# Side-chain swaps in an antibody against an IS30-like helix-turn-helix domain

The surface covered by this antibody spanned several helical stretches of its target, together with loops near the N-terminus, in mid-chain and toward the C-terminus. The target was a transposase IS30-like HTH domain-containing protein from Bacillota.

Target sequence: MRLTGKYRYLTFEDRKKIEAWHLLGDRPVDIAARLSVHHTTIYKELQRGATGALDANQREGYSAELAERRLRESFKRRGKRAPAAQ

Starting antibody Fv, heavy and light chains: VH: QVQLVESGGGVVRPGRSLRLSCAASGFTFDDYDMNWVRQAPGKGLEWVAYIDDEVLLIYYRDSVKGRFTISRDDSKNTLYLQMNSLRTEDTAVYYCARNDKLISPSGFIYLVPLVWGLGTTVTVSS VL: DIVMTQSPLSLSVTPGEPASISCRSSQSLHFIKGNNLLDWYLQKPGHSPQLLIYLASNRPSGVPDRFSGSGSGTEYTLKISRVEAEDVGVYYCMQDHDLRLTFGQGTKLEIK

Co-folded model of the target and the binder:
């Protein structure tokens, strides 16, 4: 868990909550409200943990484990890549 | 010490291309979301494009979508705007702006364009 | 897109007198817990924009306390309690409610 630095960082526990709420079909803005973060934080997180497959709600799936792994990989030496089309 | 410096502006004919650069210094560039904002002569501010710190989200104003491409090279601490198929209405001063974190009294974390460059001028004319 | 409408578009003020600038949004900028996603910028002549007020009513460090912001929902006001010569420039409201930033038209403040 990290509470220092420039932003409130999402913890793994936050990501597990996002995973559960996303699976329930909740909107990103409502998830942001529950976590007291800017809605952009949730849009970025959903993209970070995007599974590449549709979930039961016919939306891009989100995985907390995948998001955590990709976050570690992005701190190493990975160059920025163009995001998916919005 | 924190500084953003735009470059690459110039005078070009309609239909041509330009690439703007925004060189960042005095901070850890790859920790920040970035914007391009423009201002036509004698007119107000107009947001152009947004890119987040990890290149997970990119957004454009509708009038430039498909013609402009925002990108970043964190190894060079540089933000880019590739402008293709330029039109006379794209004539403006182009600013890059860094989103900073501000915290409300209620603890809400808010990201807002706080640090701005000096701008670079693009003129599109026949 | 959310349309931001400022009034007046031009304001001429005697030094030491108050000034008030209004901003109306085409839809509510309220987010969570009373936070309204509305910011105010000043662009002094020949300079890039600088933040004056964030989240409708908060002053960042270094902004004089003669500047204050208020409002919620669709109606917002910037007030300057005592206008000084250094306050000359164009004031913009800006919204960040839908990830696509939009600015008001600007209000030009001049010293009479």
């Amino acid at each position: 868990m990290r509470l220092t630095g420039k932003y409130r960082y999402l913890t793994f526990e936050d990501r597990k909550k996002i995973e559960a709420w996303h699976l329930l079909g909740d909107r990103p803005v409502d998830i942001a409200a529950r976590l007291s973060v800017h809605h952009t934080t949730i849009y970025k997180e959903l993209q970070r943990g995007a599974t590449g497959a549709l979930d039961a709600n016919q939306r891009e799936g989100y995985s907390a484990e995948l998001a955590e792994r990709r976050l570690r990989e992005s701190f190493k030496r990975r160059g920025k890549r163009a995001p998916a089309a919005q | 010490q924190v500084q953003l410096v735009e470059s690459g502006g110039g005078v070009v004919r309609p239909g041509r291309s330009l690439r703007l650069s925004c060189a960042a210094s005095g901070f850890t560039f790859d920790d920040y979301d970035m914007n391009w904002v423009r201002q036509a002569p004698g007119k107000g501010l107009e947001w152009v494009a947004y890119i987040d710190d990890e290149v997970l989200l990119i957004y454009y104003r509708d009038s430039v979508k498909g013609r402009f491409t925002i990108s970043r090279d964190d190894s060079k601490n540089t933000l880019y705007l590739q402008m293709n198929s330029l039109r006379t209405e794209d004539t403006a001063v182009y600013y890059c702006a860094r989103n900073d974190k501000l915290i409300s009294p209620s603890g809400f974390i808010y990201l807002v364009p706080l640090v701005w460059g000096l701008g670079t001028t693009v003129t599109v004319s026949s | 897109d959310i349309v931001m409408t400022q009034s007046p578009l031009s304001l001429s003020v005697t030094p030491g007198e108050p000034a008030s600038i209004s901003c109306r949004s085409s839809q509510s900028l309220h987010f969570i817990k009373g936070n309204n996603l509305l910011d105010w910028y000043l662009q002094k002549p020949g300079h890039s924009p600088q933040l004056l007020i964030y989240l409708a009513s908060n002053r960042p460090s270094g902004v004089p306390d003669r500047f204050s912001g208020s409002g919620s929902g669709t109606e917002y006001t910037l007030k300057i309690s005592r206008v000084e010569a250094e306050d000359v420039g164009v004031y913009y409201c800006m919204q960040d409610h839908d990830l696509r930033l939009t600015f008001g038209q600007g209000t030009k403040l001049e010293i009479k």

Residues are numbered sequentially along each chain, not by an antibody convention. Every structure and binding outcome described here was computed, and none was measured. Each round made one or more swaps in the incumbent, the best design up to that point.

## Round 1: heavy-chain L57N

The swap put a polar amide in place of heavy-chain L57 in CDR-H2. The leucine's partners were unknown, because the starting design could not be placed reliably on the target. The prediction flagged L57N as a possible affinity loss, and the starting design remained the incumbent. The variant had no settled position either, so a need for a hydrophobic side chain here was only a guess.

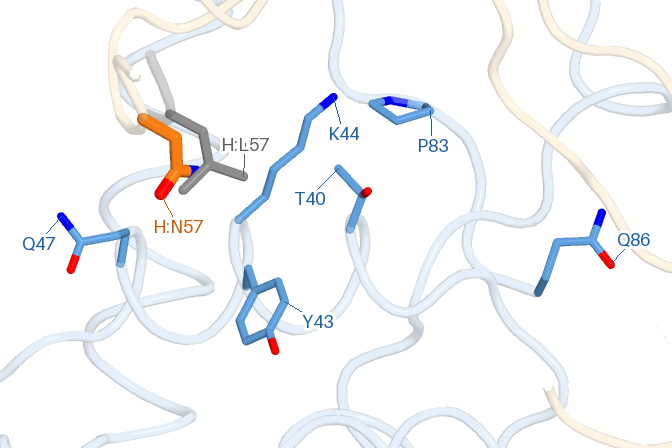
Heavy-chain L57N, with the old side chain in gray, the new one in orange and target residues, including T40, Y43, K44 and Q47, in blue. Only one of the repeated predictions is pictured each time, with dashes for its possible hydrogen bonds; the description keeps to bonds found in a majority of the models.

## Round 2: heavy-chain D52S

Heavy-chain D52, a CDR-H2 aspartate with no assignable contacts, became a neutral serine. Under D52S, predicted affinity hardly moved, and the aspartate stayed. With neither design docked convincingly, the result said little about the value of this charge in a formed interface.

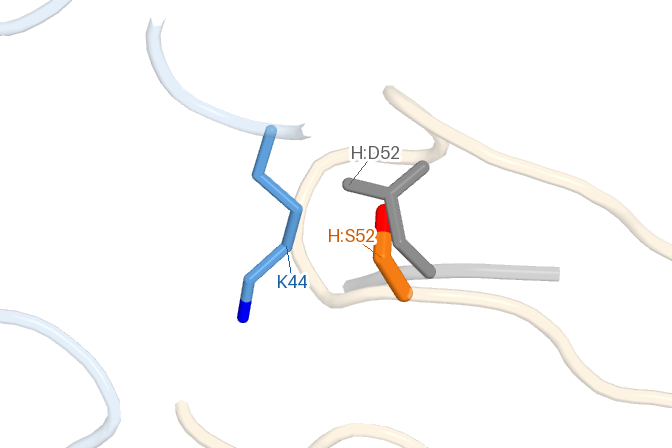
Heavy-chain D52S beside target K44.

## Round 3: heavy-chain L56Y and I109L

Heavy-chain L56 in CDR-H2 became a larger tyrosine, while heavy-chain I109 in CDR-H3 became its isomer, leucine. Neither old residue had known partners. In simulations of the complex, the variant was predicted to bind less favorably than the incumbent, and it was dropped. Its placement was also uncertain, and the loss could not be assigned to either swap.

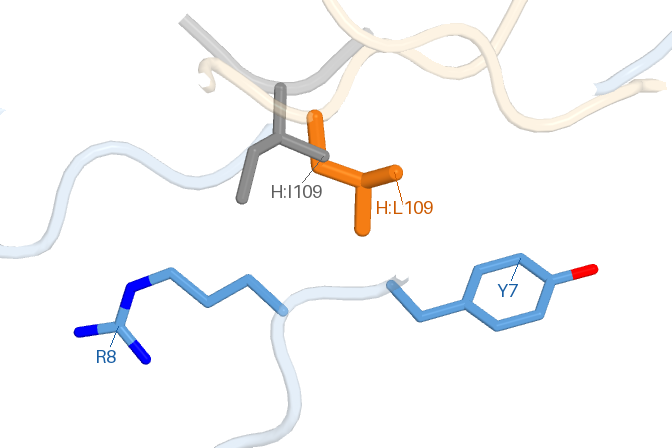
Heavy-chain I109L with target Y7 and R8.

## Round 4: light-chain L99I

Light-chain L99 in CDR-L3, whose contacts were likewise unresolved, became isoleucine. The computed binding verdict was an improvement, and L99I was carried forward.

The antibody now took a well-defined position, with light-chain I99 resting against target Y43. Isoleucine is as large as leucine but branches closer to the backbone, so the gain probably reflected shape or local loop conformation.

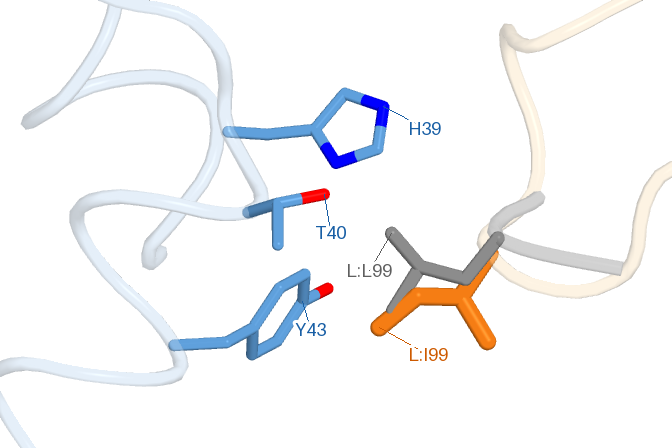
Light-chain L99I with target H39, T40 and Y43.

## Round 5: heavy-chain D53F

Phenylalanine replaced heavy-chain D53 in CDR-H2, which had formed a salt bridge with target K44 and a backbone hydrogen bond to target R78. Carrying D53F, the binder had a weaker predicted interaction than the incumbent, and the swap was discarded. The complex no longer settled into a reliable arrangement. A bulky, uncharged ring was presumably a poor substitute for a carboxylate beside these basic residues.

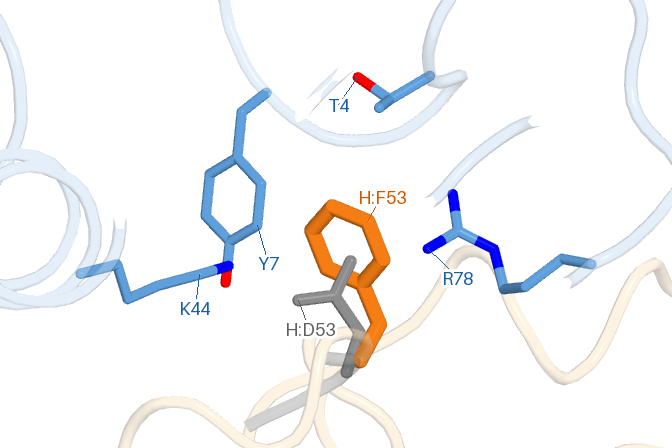
Heavy-chain D53F with target T4, Y7, K44 and R78.

## Round 6: heavy-chain K101L

Heavy-chain K101 in CDR-H3, which lay against target Y7, became leucine. Modelling flagged a possible loss of affinity, so the lysine stayed. No trustworthy contacts could be read from the variant. Leucine's branched end may have fitted poorly where a slender, flexible lysine could adapt.

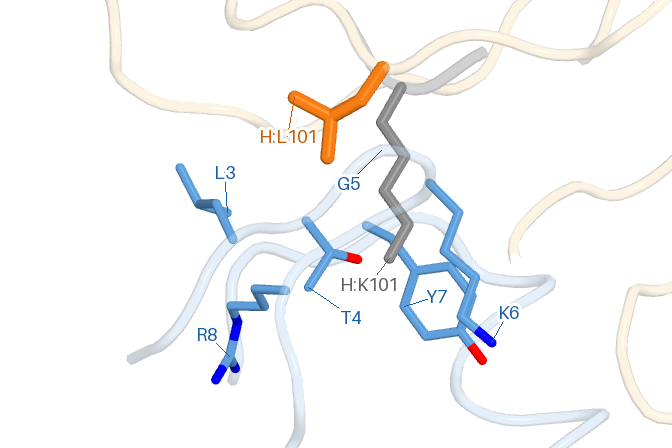
Heavy-chain K101L beside the target stretch from L3 to R8.

## Round 7: heavy-chain I109V

Valine shortened heavy-chain I109, which had leaned on target R8 and shared a backbone-to-backbone hydrogen bond with target H38. Under I109V, computed affinity stayed about level, and the incumbent stood. The valine only grazed target H38, suggesting that the isoleucine's contacts had contributed little overall.

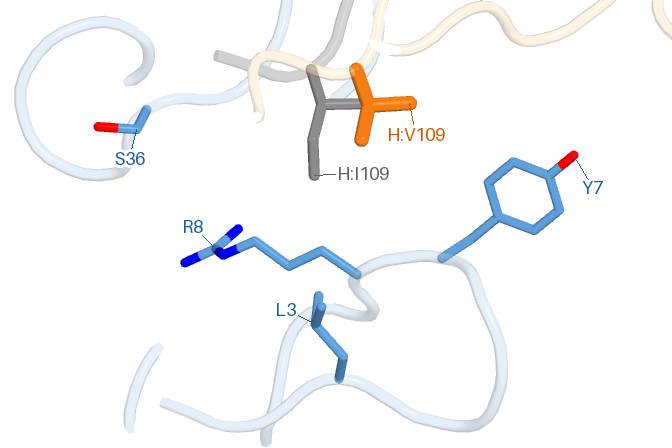
Heavy-chain I109V with target L3, Y7, R8 and S36.

## Round 8: heavy-chain E54D

Heavy-chain E54 in CDR-H2 had made a salt bridge with target R48. The swap to aspartate kept its charge and removed one methylene. The E54D variant was predicted to bind far less favorably than the incumbent and was rejected.

The antibody lost its defined position on the target. The likely reason was reach: a salt bridge depends on distance and geometry, and the shorter side chain may have left its carboxylate too far from the arginine.

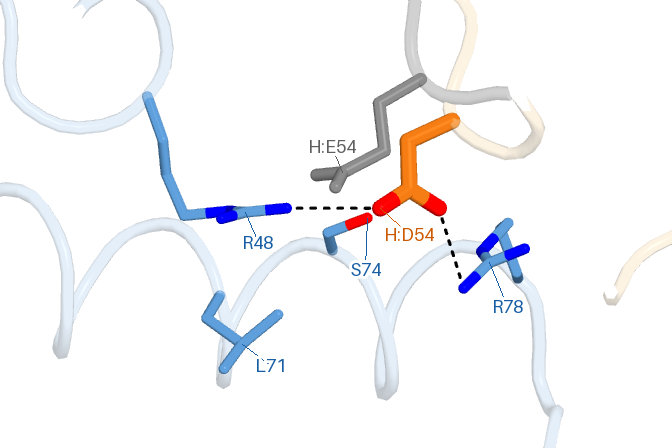
Heavy-chain E54D with target R48, L71, S74 and R78.

## Round 9: heavy-chain I103P and light-chain D96H

Proline replaced heavy-chain I103, a CDR-H3 residue touching target K6. Histidine replaced light-chain D96 in CDR-L3, which had a hydrogen bond to target H38 and a backbone hydrogen bond to target H39. The predicted binding verdict was steady, and neither swap was kept.

The proline merely brushed target T4, and the new histidine nestled against target H38. Light-chain F31 and I32 gained contact with target V37 and S36, respectively, while heavy-chain I109 lost its hold on target R8 and H38. Gains and losses may have cancelled.

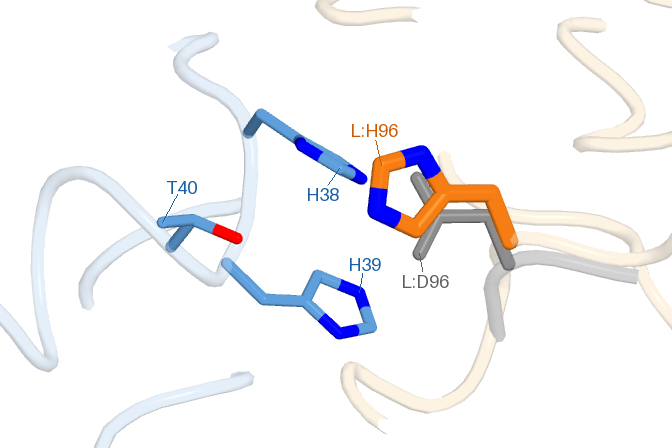
Light-chain D96H with target H38, H39 and T40.

## Round 10: heavy-chain I109L and Y110F

Heavy-chain I109, still engaging target R8 and H38, became leucine. Its neighbor Y110, which rested on target H38, became phenylalanine. With both swaps, the modelled interaction roughly matched that of the incumbent, which was retained.

The leucine made main-chain hydrogen bonds with the backbone of target S36 and H38, while the phenylalanine scarcely reached that histidine. Heavy-chain E54 gained packing against target K44, as did light-chain I99 against target T40. In a possibly offsetting change, light-chain F31 left target V29, and light-chain D96 lost its backbone bond to target H39.

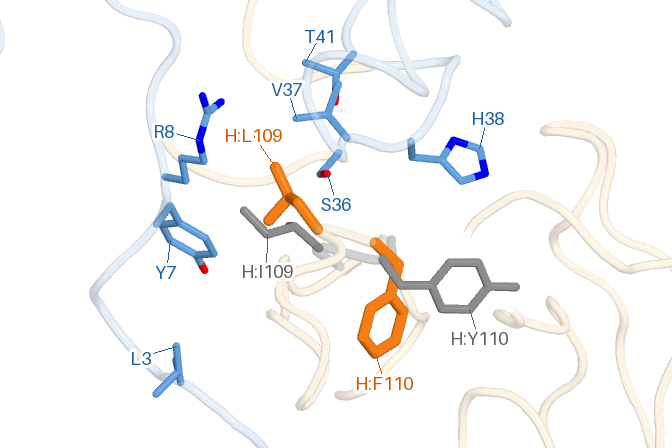
Heavy-chain I109L and Y110F with target residues including Y7, R8, S36 and H38.

## Round 11: heavy-chain K101G and light-chain H97Y

Glycine removed the side chain of heavy-chain K101, which had lain against target Y7. Tyrosine replaced light-chain H97 in CDR-L3, which had only skimmed target H39. The prediction flagged a possible affinity gain, and both swaps entered the incumbent.

The glycine made slight contact with target G5, while the tyrosine pressed against target H39 and formed a backbone hydrogen bond to it. The backbone bond of light-chain D96 shifted from target H39 to H38. Less crowding in CDR-H3 or better aromatic packing in CDR-L3 could have helped, but the pairing did not separate them.

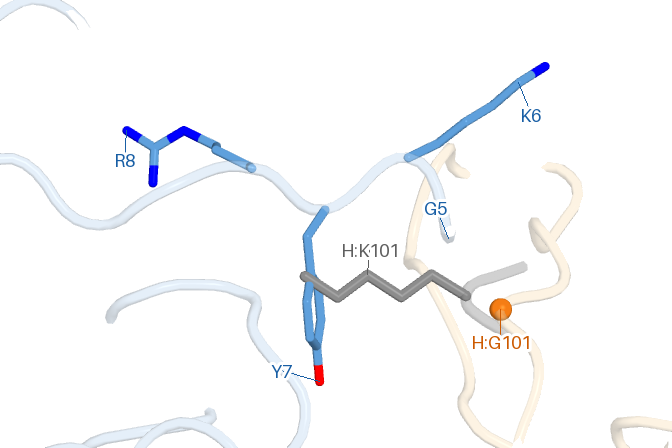
Heavy-chain K101G with target G5, K6, Y7 and R8.

## Round 12: heavy-chain E54Q and light-chain I32Y

Heavy-chain E54, the salt-bridge partner of target R48, became neutral glutamine. Light-chain I32 in CDR-L1, which covered target A33 and S36, became tyrosine. Under these swaps, predicted affinity moved downward, and both were dropped.

The glutamine hydrogen-bonded to target R48 and S74, the tyrosine kept only target A33, and heavy-chain L111 gained contact with target H38. Together with E54D, this suggested that heavy-chain position 54 needed both length and charge, although the light-chain swap may have shared the blame.

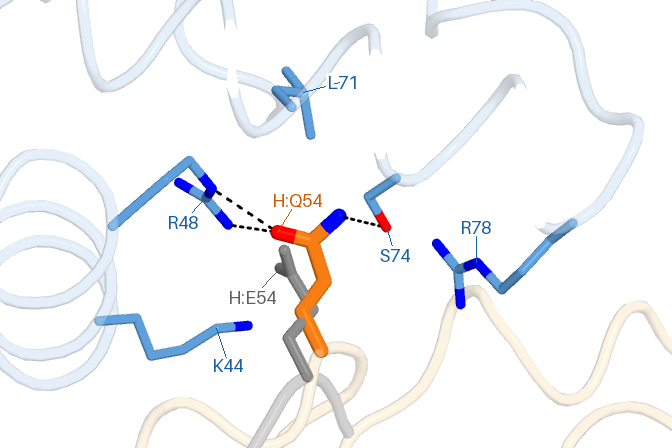
Heavy-chain E54Q with target K44, R48, L71, S74 and R78.

## Round 13: heavy-chain L111V and light-chain Y97H

Heavy-chain L111 in CDR-H3, which touched target Y7, became valine. Light-chain Y97, packed against and backbone-bonded to target H39, reverted to histidine. From the simulations, the variant was expected to bind about as favorably as the incumbent, and it did not displace it.

The valine had no consistent partner, and the histidine only brushed target H39. Light-chain D96 traded its backbone bond to target H38 for its earlier bonds to target H38 and H39, perhaps compensating. The tyrosine thus appeared dispensable, at least in this combination.

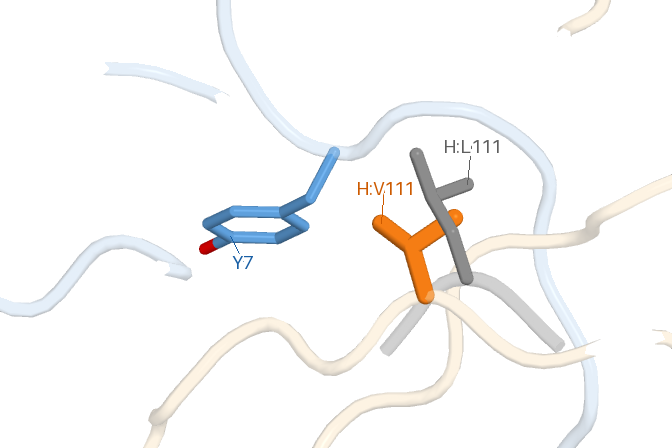
Heavy-chain L111V beside target Y7.

## Round 14: heavy-chain D33R

Arginine reversed the charge of heavy-chain D33, a CDR-H1 residue salt-bridged to target K44. The computed binding verdict was much worse, and the aspartate stayed. The variant could not be docked with confidence. The swap probably both removed an attraction and forced a large positive side chain toward the positive lysine.

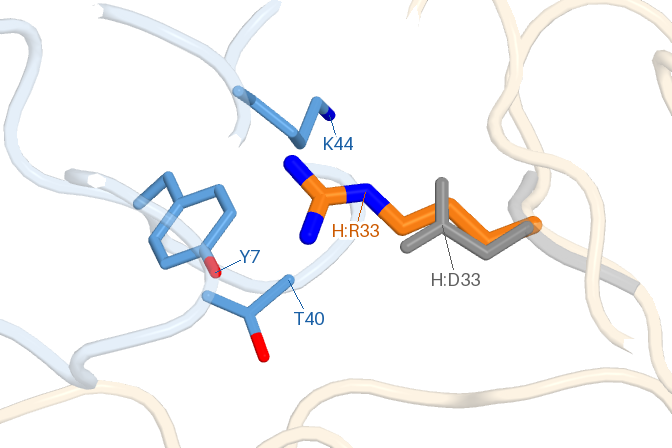
Heavy-chain D33R, laid onto the earlier design's pose, with target Y7, T40 and K44.

## Round 15: heavy-chain L56F

Heavy-chain L56, which lay across target Q47 and R48, became phenylalanine. Carrying L56F, the binder was predicted to interact more weakly than the incumbent, so leucine was kept.

The ring met the same target residues, while heavy-chain D31 and L111 gained contact with target T4 and H38, respectively. The contacts therefore did not explain the loss. The earlier variant containing L56Y had also fared worse, hinting that aromatic bulk suited this position poorly.

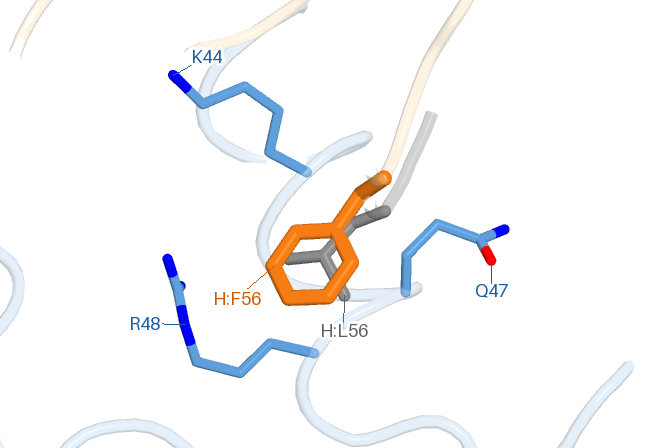
Heavy-chain L56F with target K44, Q47 and R48.

## Round 16: heavy-chain D30S and light-chain D96E

Serine replaced heavy-chain D30 in CDR-H1, which had a salt bridge with target K80 as well as packing and a backbone hydrogen bond with target R78. Glutamate lengthened light-chain D96, which was backbone-bonded to target H38. Modelling flagged the pair as possibly neutral for affinity, and neither swap was adopted.

The serine made backbone hydrogen bonds to target R78 and K80 and a further hydrogen bond to that lysine, whereas the glutamate hardly met target H38. Heavy-chain Y32 gained a hydrogen bond to the backbone of target T4, and heavy-chain E54 settled against target K44. These additions may have made up for the missing salt bridge.

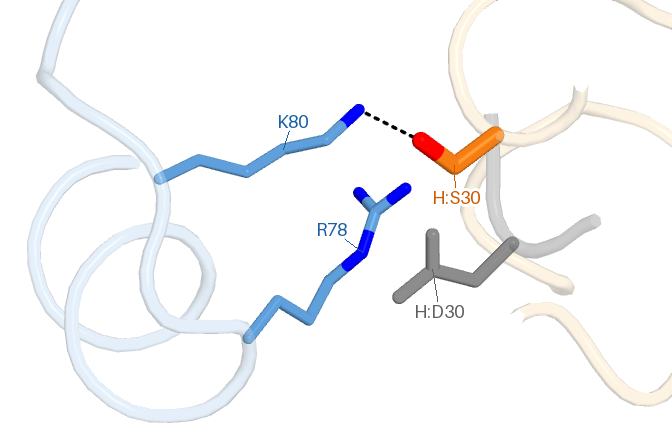
Heavy-chain D30S with target R78 and K80.

## Round 17: heavy-chain L111P

Heavy-chain L111, resting on target Y7, became proline. Under L111P, predicted affinity moved sharply upward, and the variant became the incumbent.

The proline contacted both Y7 and H38 of the target. Elsewhere in CDR-H3, heavy-chain L102 met target L3, while heavy-chain I103 lay against target R2 and formed a backbone-to-backbone hydrogen bond with target L3. Proline restricts backbone rotation, so it may have shaped the whole loop to fit the target's N-terminal segment. Valine, which lacks that ring, had brought no gain in its paired round.

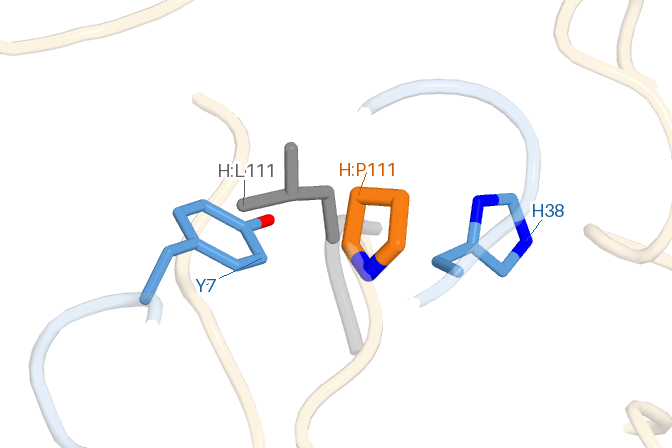
Heavy-chain L111P with target Y7 and H38.

## The final design

The best design of the series carried heavy-chain K101G and L111P with light-chain H97Y and L99I. Its predicted binding ranked far above that of the start, and its interface was modelled with confidence.

Final sequences: VH: QVQLVESGGGVVRPGRSLRLSCAASGFTFDDYDMNWVRQAPGKGLEWVAYIDDEVLLIYYRDSVKGRFTISRDDSKNTLYLQMNSLRTEDTAVYYCARNDGLISPSGFIYPVPLVWGLGTTVTVSS VL: DIVMTQSPLSLSVTPGEPASISCRSSQSLHFIKGNNLLDWYLQKPGHSPQLLIYLASNRPSGVPDRFSGSGSGTEYTLKISRVEAEDVGVYYCMQDYDIRLTFGQGTKLEIK

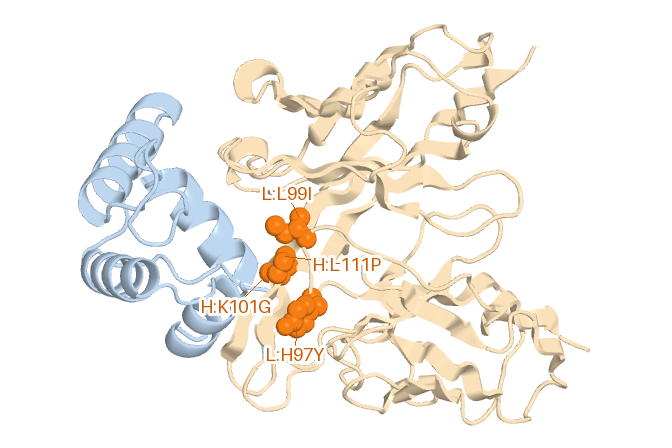
The whole final complex, with the target in pale blue, the binder in pale orange and the side chains that differ from the start as orange spheres.

## What this target wants from a binder

The predictions favored acidic side chains facing the target's basic residues. Heavy-chain D33, D52 and D53 converged on target K44, with heavy-chain D53 also reaching target R78, and heavy-chain E54 paired with target R48. The evidence was strongest for aspartate at heavy-chain positions 33 and 53 and glutamate at 54. Heavy-chain D30 and D31 bridged to target K80, although serine was tolerated at position 30 in a paired swap.

Beside these charges, the models preferred medium-sized aliphatic residues: heavy-chain L56 over target Q47 and R48, heavy-chain L57 over target Y43 and K44, and light-chain I99, which ended against target T40.

In CDR-H3, backbone shape appeared to matter. The predictions strongly favored heavy-chain P111, between target Y7 and H38. Heavy-chain G101 and I103 bonded to the backbone of the target's N-terminal segment, though the glycine was tried only in a joint swap with light-chain H97Y. Around target S36 to H39, heavy-chain positions 109 and 110 and light-chain positions 96 and 97 seemed more forgiving.

The changes to avoid, by these predictions, were a reversed charge at heavy-chain position 33, a shorter acid at 54, aromatic rings at 53 or 56, asparagine at 57 and leucine at 101. Added contacts alone were a poor guide, since several variants gained them without any rise in predicted affinity.